# Reshaping a minibinder against HmoA

A lone leucine sits among arginines and glutamates on a helical surface of the target, the heme-degrading monooxygenase HmoA. An 80-residue minibinder faces this patch with its third and fourth helices. All structures and binding outcomes described here are computed, not measured.

Target sequence: MIAMIFEYWFDPDDEATYREYLAESAELRKALPALDGFLGVERYASDTEPGKYLAVGFFRDEEAVAAWRAHPAHRRAQALGRRRFFTRYRLRMAEVVRDYGMDDRAQAPADSRRFHDREPAAPAPGGVAASERRR

Starting binder: SLNDDFENMSEAELLALMDKVIDVAREMKAEGASPEALQEHKYKMMDVMYETFDTAEELGNDVDEAEIFAKYDEFKAVLQ

Predicted structure:
């Protein structure tokens, strides 16, 4: 699973540009559900830096990321973002090495599982903790 | 596809194509084109604009972003 970590900035005093971005972003988001291997995306506003945003997206694999990068909707959004909307941006692509939550504990680190899991079922001989991930 | 047709166009030809796309948008509005048809035409305009930027960068030219975005803004005003 690949995580997209996208930081981007607007001039905080340019509300018209931000409104235009929201409209174009809504159109972009219509293309994502049809993309094979797209798993989700969410946008967050910084609570300490006005005009700063974070998009966190997830893709099944590098093939899905490449298909999104080549997609006409992404190319259109990139042209507007780079040249019109953003005052700055930074993109990181990362491999997700662990994926667990409050209830889904199978990939939690062993020390976290022993400390926070009150009565974890001991794995049956064939029911072990999550396998070591391939790279 | 439209992107394949753009690969051999000069920057000047792409700017002129943006003007032609604006003219077609005026005709579409005058004829009562559907919102769906207008949105597809907006995608065409954006694809031409993207190729104009890409072509200028590949040639090492200074990109006149103000001119390109002025045409894009004129186009969007027609669609309103």
């Amino acid at each position: 699973m690949i995580a997209m970590i996208f930081e981007y900035w607007f001039d905080p005093d340019d509300e018209a540009t931000y409104r235009e971005y929201l409209a174009e972003s809504a159109e972009l988001r219509k293309a994502l559900p049809a993309l094979d291997g797209f798993l989700g995306v969410e946008r967050y506003a910084s609570d300490t830096e006005p005009g700063k945003y974070l998009a966190v997206g997830f893709f099944r694999d590098e093939e899905a990321v490449a298909a999104w990068r080549a997609h006409p909707a992404h190319r259109r959004a990139q042209a507007l973002g780079r040249r019109r909307f953003f005052t700055r941006y930074r993109l990181r692509m990362a491999e997700v090495v662990r994926d667990y939550g409050m209830d889904d504990r199978a990939q939690a680190p062993a020390d976290s599982r022993r400390f926070h899991d009150r009565e974890p079922a001991a794995p049956a001989p064939g029911g072990v903790a999550a396998s070591e991930r391939r790279r | 596809s439209l992107n394949d047709d753009f690969e051999n166009m000069s920057e000047a030809e792409l700017l002129a194509l943006m003007d032609k796309v604006i003219d077609v948008a005026r005709e579409m509005k005058a004829e009562g084109a559907s919102p769906e048809a207008l949105q597809e035409h907006k995608y065409k305009m954006m694809d031409v604009m993207y190729e104009t930027f890409d072509t200028a960068e590949e040639l090492g030219n200074d990109v006149d972003e103000a001119e390109i975005f002025a045409k894009y803004d004129e186009f969007k005003a027609v669609l309103q």

Initially, binder Met46, Met49 and Tyr72 surround target Leu80, while binder Phe53 and Phe69 lie against target Arg83, with salt bridges on either side. Each round mutates the baseline, meaning the best design so far.

## Round 1: Tyr43Asn

Tyr43Asn, in helix 3, leaves predicted binding about the same. Tyrosine hydrogen-bonds to target Glu27 and rests against target Arg76. Asparagine gives up Glu27 but stays against Arg76 and adds a backbone hydrogen bond to it, possibly an even trade. The baseline keeps tyrosine.

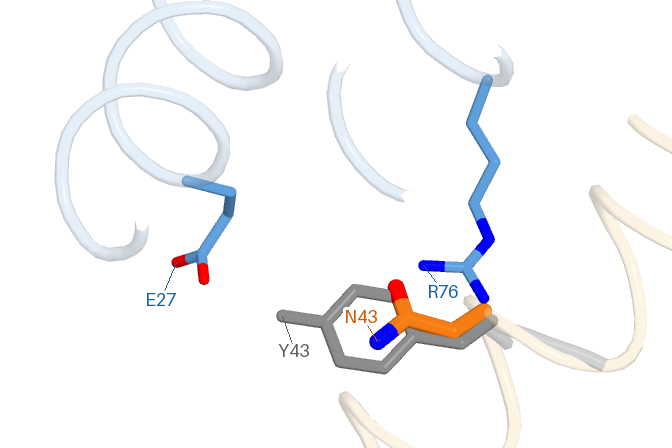
Tyr43Asn beside target Glu27 and Arg76, with the old side chain gray, the new one orange and target residues blue. Only one of the repeated predictions is pictured each time, with dashes for its possible hydrogen bonds; the discussion ignores those that don't recur across predictions.

## Round 2: Lys42Arg and Met46Glu

Together, Lys42Arg and Met46Glu make a far poorer predicted binder. In the baseline's helix 3, Lys42 forms a salt bridge with target Glu24, and Met46 touches target Arg76 and Leu80. The variant cannot be placed reliably. A carboxylate beside the nonpolar leucine is a plausible cause, though either mutation could contribute.

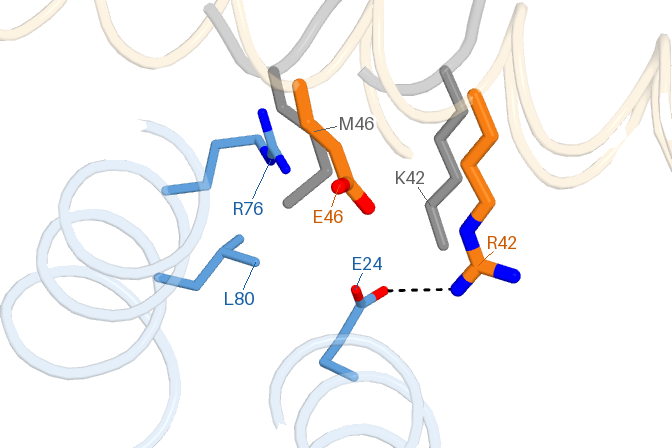
Lys42Arg and Met46Glu with target Glu24, Arg76 and Leu80.

## Round 3: Met46Phe

With Met46Phe alone, the design is a poorer predicted binder. Its position on the target is uncertain, so its new contacts are unknown. Phenylalanine is still hydrophobic, but its rigid ring may not fit where flexible methionine meets target Arg76 and Leu80.

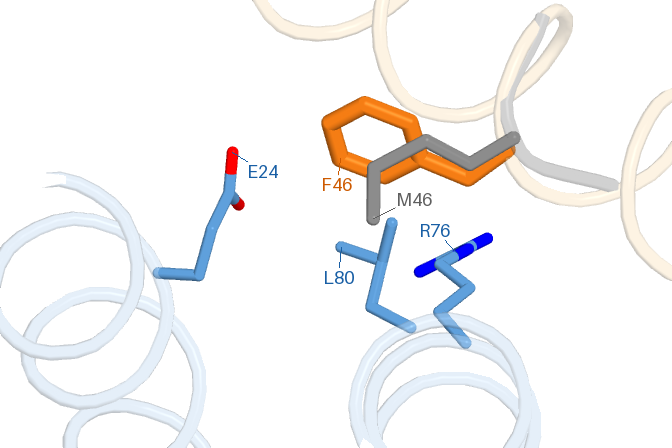
Met46Phe laid onto the baseline's pose, near target Glu24, Arg76 and Leu80.

## Round 4: Val21Ile and Lys76Leu

Val21Ile with Lys76Leu yields a better predicted binder, and both enter the baseline. Binder position 21, in helix 2, has no lasting target contact before or after. In helix 4, binder Lys76 pairs with target Glu20 and Glu24, whereas leucine only grazes target Glu20 and Arg84.

Nearby, binder Tyr72 loses its hydrogen bond to Glu24 and settles against Arg84. Exposed salt bridges often contribute little, so this repacking may outweigh their loss, but neither mutation can be credited alone.

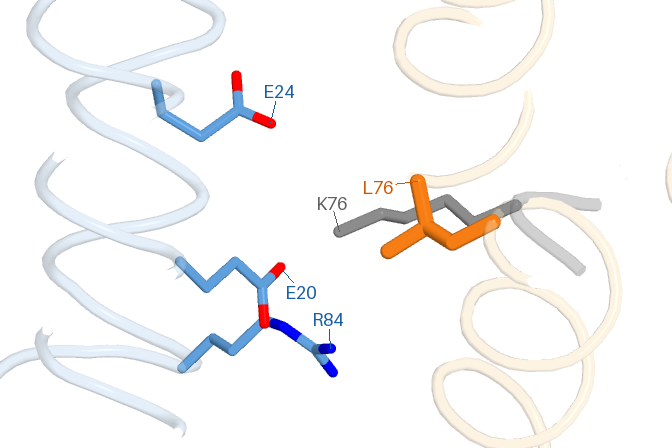
Binder Lys76Leu with target Glu20, Glu24 and Arg84.

## Round 5: Phe53Leu and Phe69Leu

The variant carrying Phe53Leu and Phe69Leu is a much poorer predicted binder. Phe53 in helix 3 and Phe69 in helix 4 both lie against target Arg83, and Phe69 also reaches target Arg84. With leucines, no dependable arrangement emerges. Aromatic faces suit arginine's flat, charged group, which suggests that hydrophobicity alone is insufficient here.

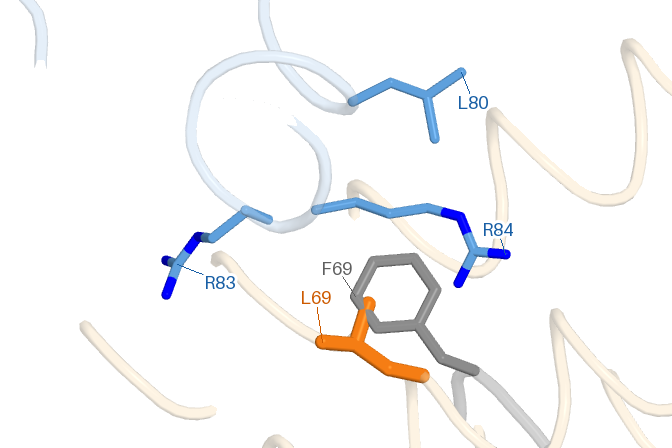
Phe69Leu among target Leu80, Arg83 and Arg84.

## Round 6: Met46Ile

Met46Ile gives a comparable predicted binder, so methionine stays. The shorter, branched isoleucine keeps the contact with target Arg76 but no longer reaches target Leu80. Touching that leucine from this position therefore seems dispensable.

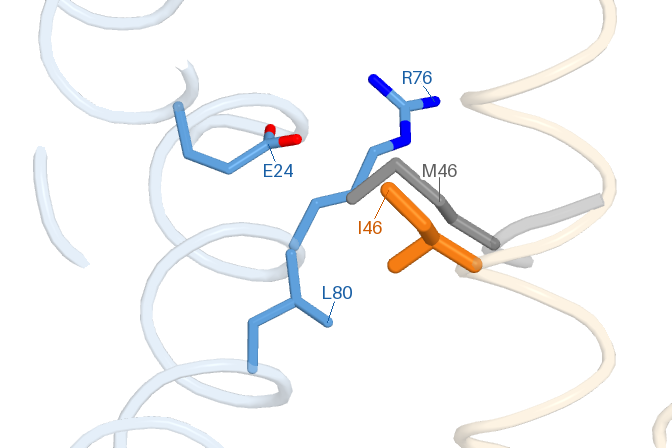
Met46Ile near target Glu24, Arg76 and Leu80.

## Round 7: Asp47Lys and Glu65Leu

A far poorer predicted binder results from Asp47Lys plus Glu65Leu. In the baseline, Asp47 in helix 3 pairs with target Arg76, and Glu65 in helix 4 with target Arg83. The variant has no trustworthy placement, perhaps because it removes both acids and brings a positive charge toward an arginine.

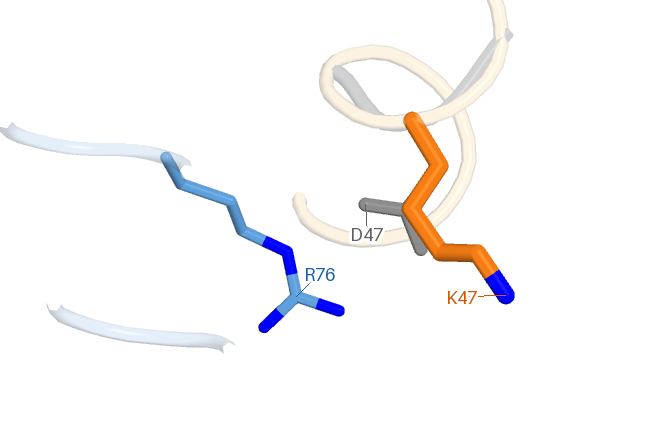
Asp47Lys overlaid on the baseline's pose beside target Arg76.

## Round 8: Tyr50Ile

Tyr50Ile, in helix 3, produces a better predicted binder and is carried forward. The baseline's tyrosine lies against target Arg76 and Ala79 and hydrogen-bonds to the Arg76 backbone. Isoleucine keeps the packing without that bond. The contacts alone do not explain the gain, although a compact nonpolar side chain may sit more comfortably over the small alanine.

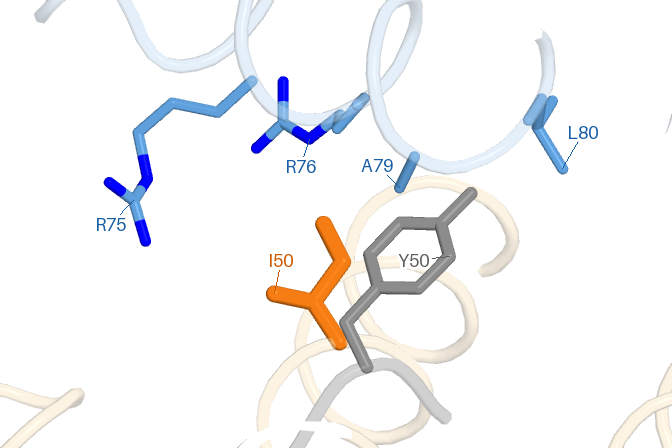
Tyr50Ile with target Arg75, Arg76, Ala79 and Leu80.

## Round 9: Ile50Asp and Phe53Tyr

Combining Ile50Asp with Phe53Tyr makes a much poorer predicted binder. Its docking is too uncertain to show what replaces the packing of Ile50 on target Arg76 and Ala79, or of Phe53 on target Arg83. Burying aspartate's charge could be costly, as could accommodating tyrosine's hydroxyl.

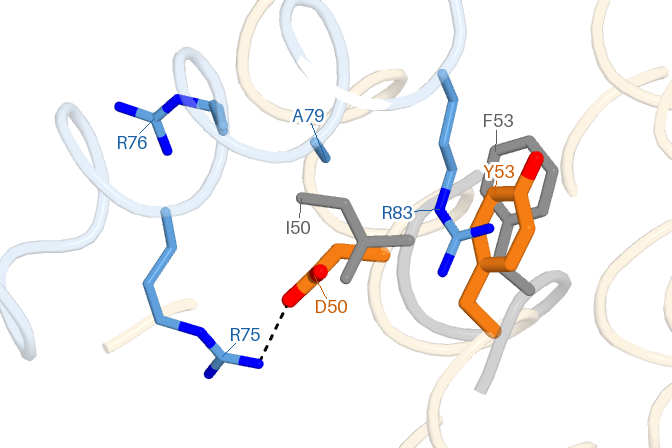
Ile50Asp and Phe53Tyr facing target Arg75, Arg76, Ala79 and Arg83.

## Round 10: Phe53Arg and Phe69Ala

After Phe53Arg and Phe69Ala, the design is a poorer predicted binder. The new arginine still touches target Arg83 but puts like charges close together, while alanine loses the ring's contacts with target Arg83 and Arg84. Both effects may hurt. The contacts do not reveal why this pair costs less than the leucines of round 5.

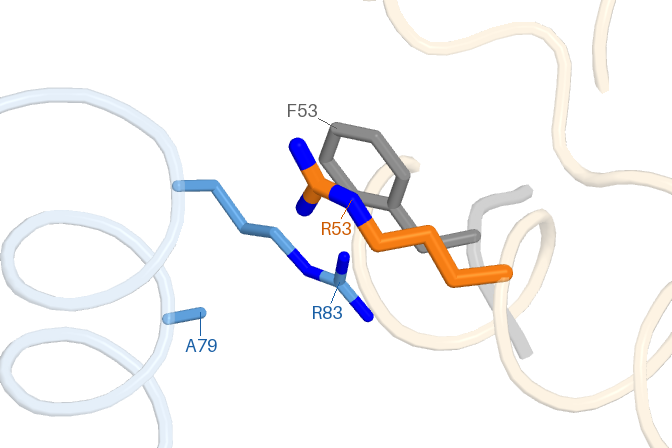
Phe53Arg beside target Ala79 and Arg83.

## Round 11: Asp47Pro

Asp47Pro turns the baseline into a far poorer predicted binder. No reliable complex emerges. Proline cannot replace aspartate's salt bridge to target Arg76, and it lacks the backbone hydrogen that helices use for bonding, so lost charge and a distorted helix 3 are both possible causes.

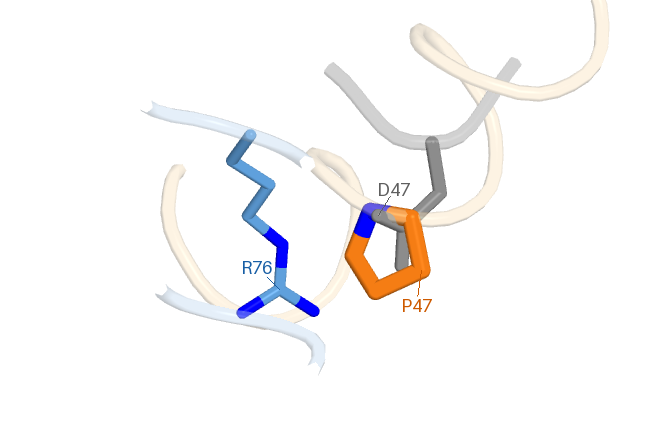
Asp47Pro superimposed on the baseline's pose next to target Arg76.

## Round 12: Tyr43Asn

On the current baseline, Tyr43Asn is again neither a better nor a poorer predicted binder, and it is not kept. Asparagine maintains contact with target Arg76 and drops the hydrogen bond to target Glu27. No backbone bond compensates this time, suggesting that the Glu27 bond matters little.

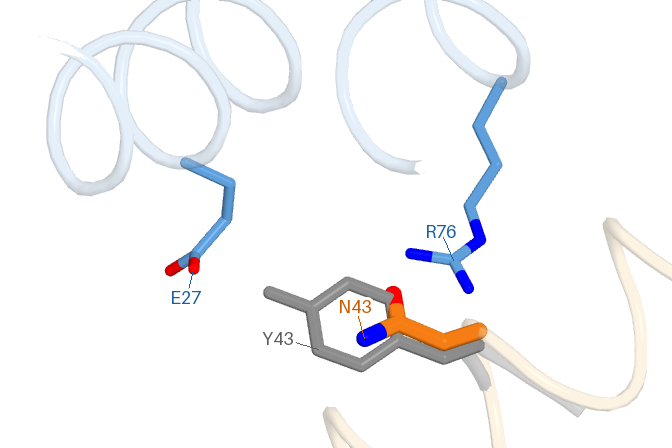
Tyr43Asn with target Glu27 and Arg76.

## Round 13: Glu57Lys and Tyr72Phe

Glu57Lys and Tyr72Phe together give a much poorer predicted binder. In helix 3, Glu57 forms a salt bridge with target Arg83, whereas lysine finds no steady partner. In helix 4, Tyr72 rests on target Leu80 and Arg84, while phenylalanine merely brushes them and target Glu20. Charge reversal, looser packing or both may be responsible.

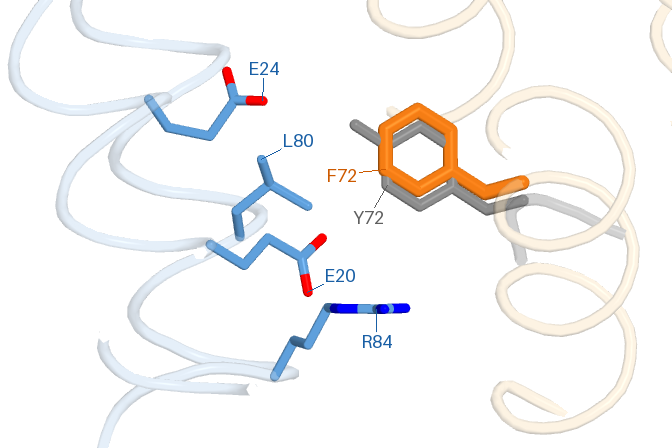
Tyr72Phe amid target Glu20, Glu24, Leu80 and Arg84.

## Round 14: Asp47Val and Glu57Met

The design with Asp47Val and Glu57Met is a far poorer predicted binder. These helix 3 acids pair with target Arg76 and Arg83, respectively, and the variant finds no convincing position. As in round 7, depriving the arginines of negative partners is a likely explanation.

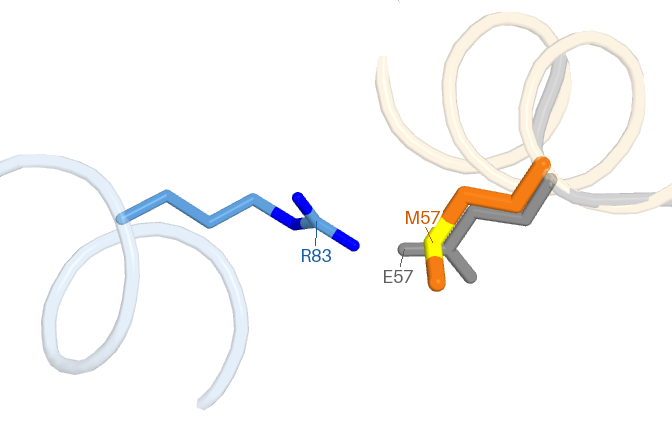
Glu57Met laid onto the baseline's pose near target Arg83.

## Round 15: Tyr43Asn and Met46Ile

Pairing Tyr43Asn with Met46Ile makes a better predicted binder, which becomes the baseline. Both new side chains lie against target Arg76, giving up their predecessors' contacts with target Glu27 and Leu80. Binder Asp47 now packs against Arg76 as well as pairing with its charge.

Each mutation alone was roughly neutral, although Met46Ile was tried on an earlier baseline. Together they may let helix 3 fit more closely around the arginine.

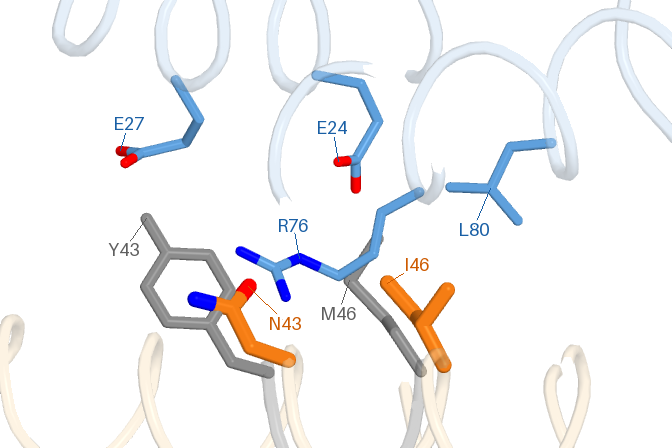
Tyr43Asn and Met46Ile with target Glu24, Glu27, Arg76 and Leu80.

## Round 16: Ile50Val and Phe69Ser

Ile50Val plus Phe69Ser leaves a much poorer predicted binder. Valine still touches target Ala79 but loses target Arg76. Serine only skims target Arg84, where phenylalanine covered both it and target Arg83. Reduced packing probably explains the decline, though each mutation's share is unknown.

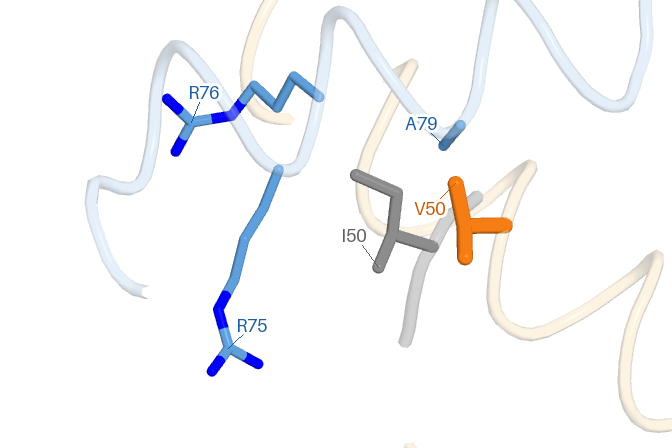
Ile50Val near target Arg75, Arg76 and Ala79.

## Round 17: Asn43Leu and Asp47Asn

With Asn43Leu and Asp47Asn, the result is a far poorer predicted binder. Leucine preserves the packing on target Arg76, but Asn47 offers that arginine only a hydrogen bond in place of a salt bridge and packing. Binder Tyr72 also loses contact with target Leu80. Since asparagine resembles aspartate in shape, the missing charge is a reasonable suspect, although Leu43 may contribute.

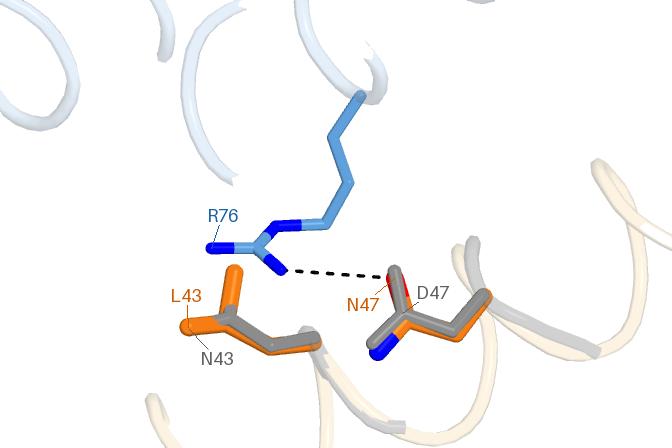
Asn43Leu and Asp47Asn beside target Arg76.

## Round 18: Phe69Tyr

Phe69Tyr gives a much poorer predicted binder. Tyrosine stays against target Arg83 and hydrogen-bonds to its backbone, but loses the contact with target Arg84. Elsewhere, the salt bridge between binder Asp54 and target Arg75 disappears. Making room for the hydroxyl may shift the interface at a cost greater than the new bond repays.

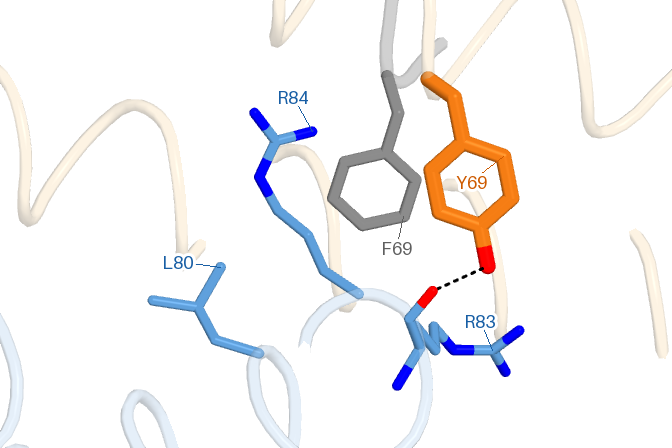
Phe69Tyr with target Leu80, Arg83 and Arg84.

## The resulting design

The best design is the baseline from round 15, a far better predicted binder than the start, with a confidently modelled interface. It carries Val21Ile, Tyr43Asn, Met46Ile, Tyr50Ile and Lys76Leu.

Final binder: SLNDDFENMSEAELLALMDKIIDVAREMKAEGASPEALQEHKNKMIDVMIETFDTAEELGNDVDEAEIFAKYDEFLAVLQ

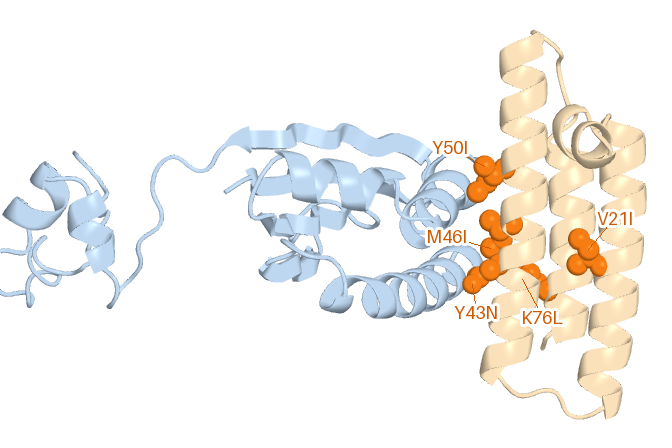
The final complex, with the target pale blue, the binder pale orange and side chains that differ from the start as orange spheres.

## What HmoA wants from a binder

The predictions favor a binder that offers the target's arginines both negative charge and close packing. Around target Arg76, they favor an acid at binder position 47, flanked by compact side chains: Asn43 and Ile46 together, plus nonpolar Ile50 reaching target Ala79.

Around target Leu80, Arg83 and Arg84, they favor the aromatic rings of binder Phe53, Phe69 and Tyr72, although only Phe69 was changed alone. Binder Asp54, Glu65 and Asp73 pair with target Arg75, Arg83 and Arg84, respectively, and binder Lys42 with target Glu24. Binder Glu57 has no steady contact in the final model, but both variants that replaced it fared far worse.

The predictions argue against removing or reversing the binder's interface acids, shrinking its phenylalanines, or adding a hydroxyl at position 69. They also disfavor phenylalanine at 46, proline at 47 and, on the evidence of paired mutations, acids at 46 or 50. At this site, modelled fit around the arginines appears to matter more than extra hydrogen bonds.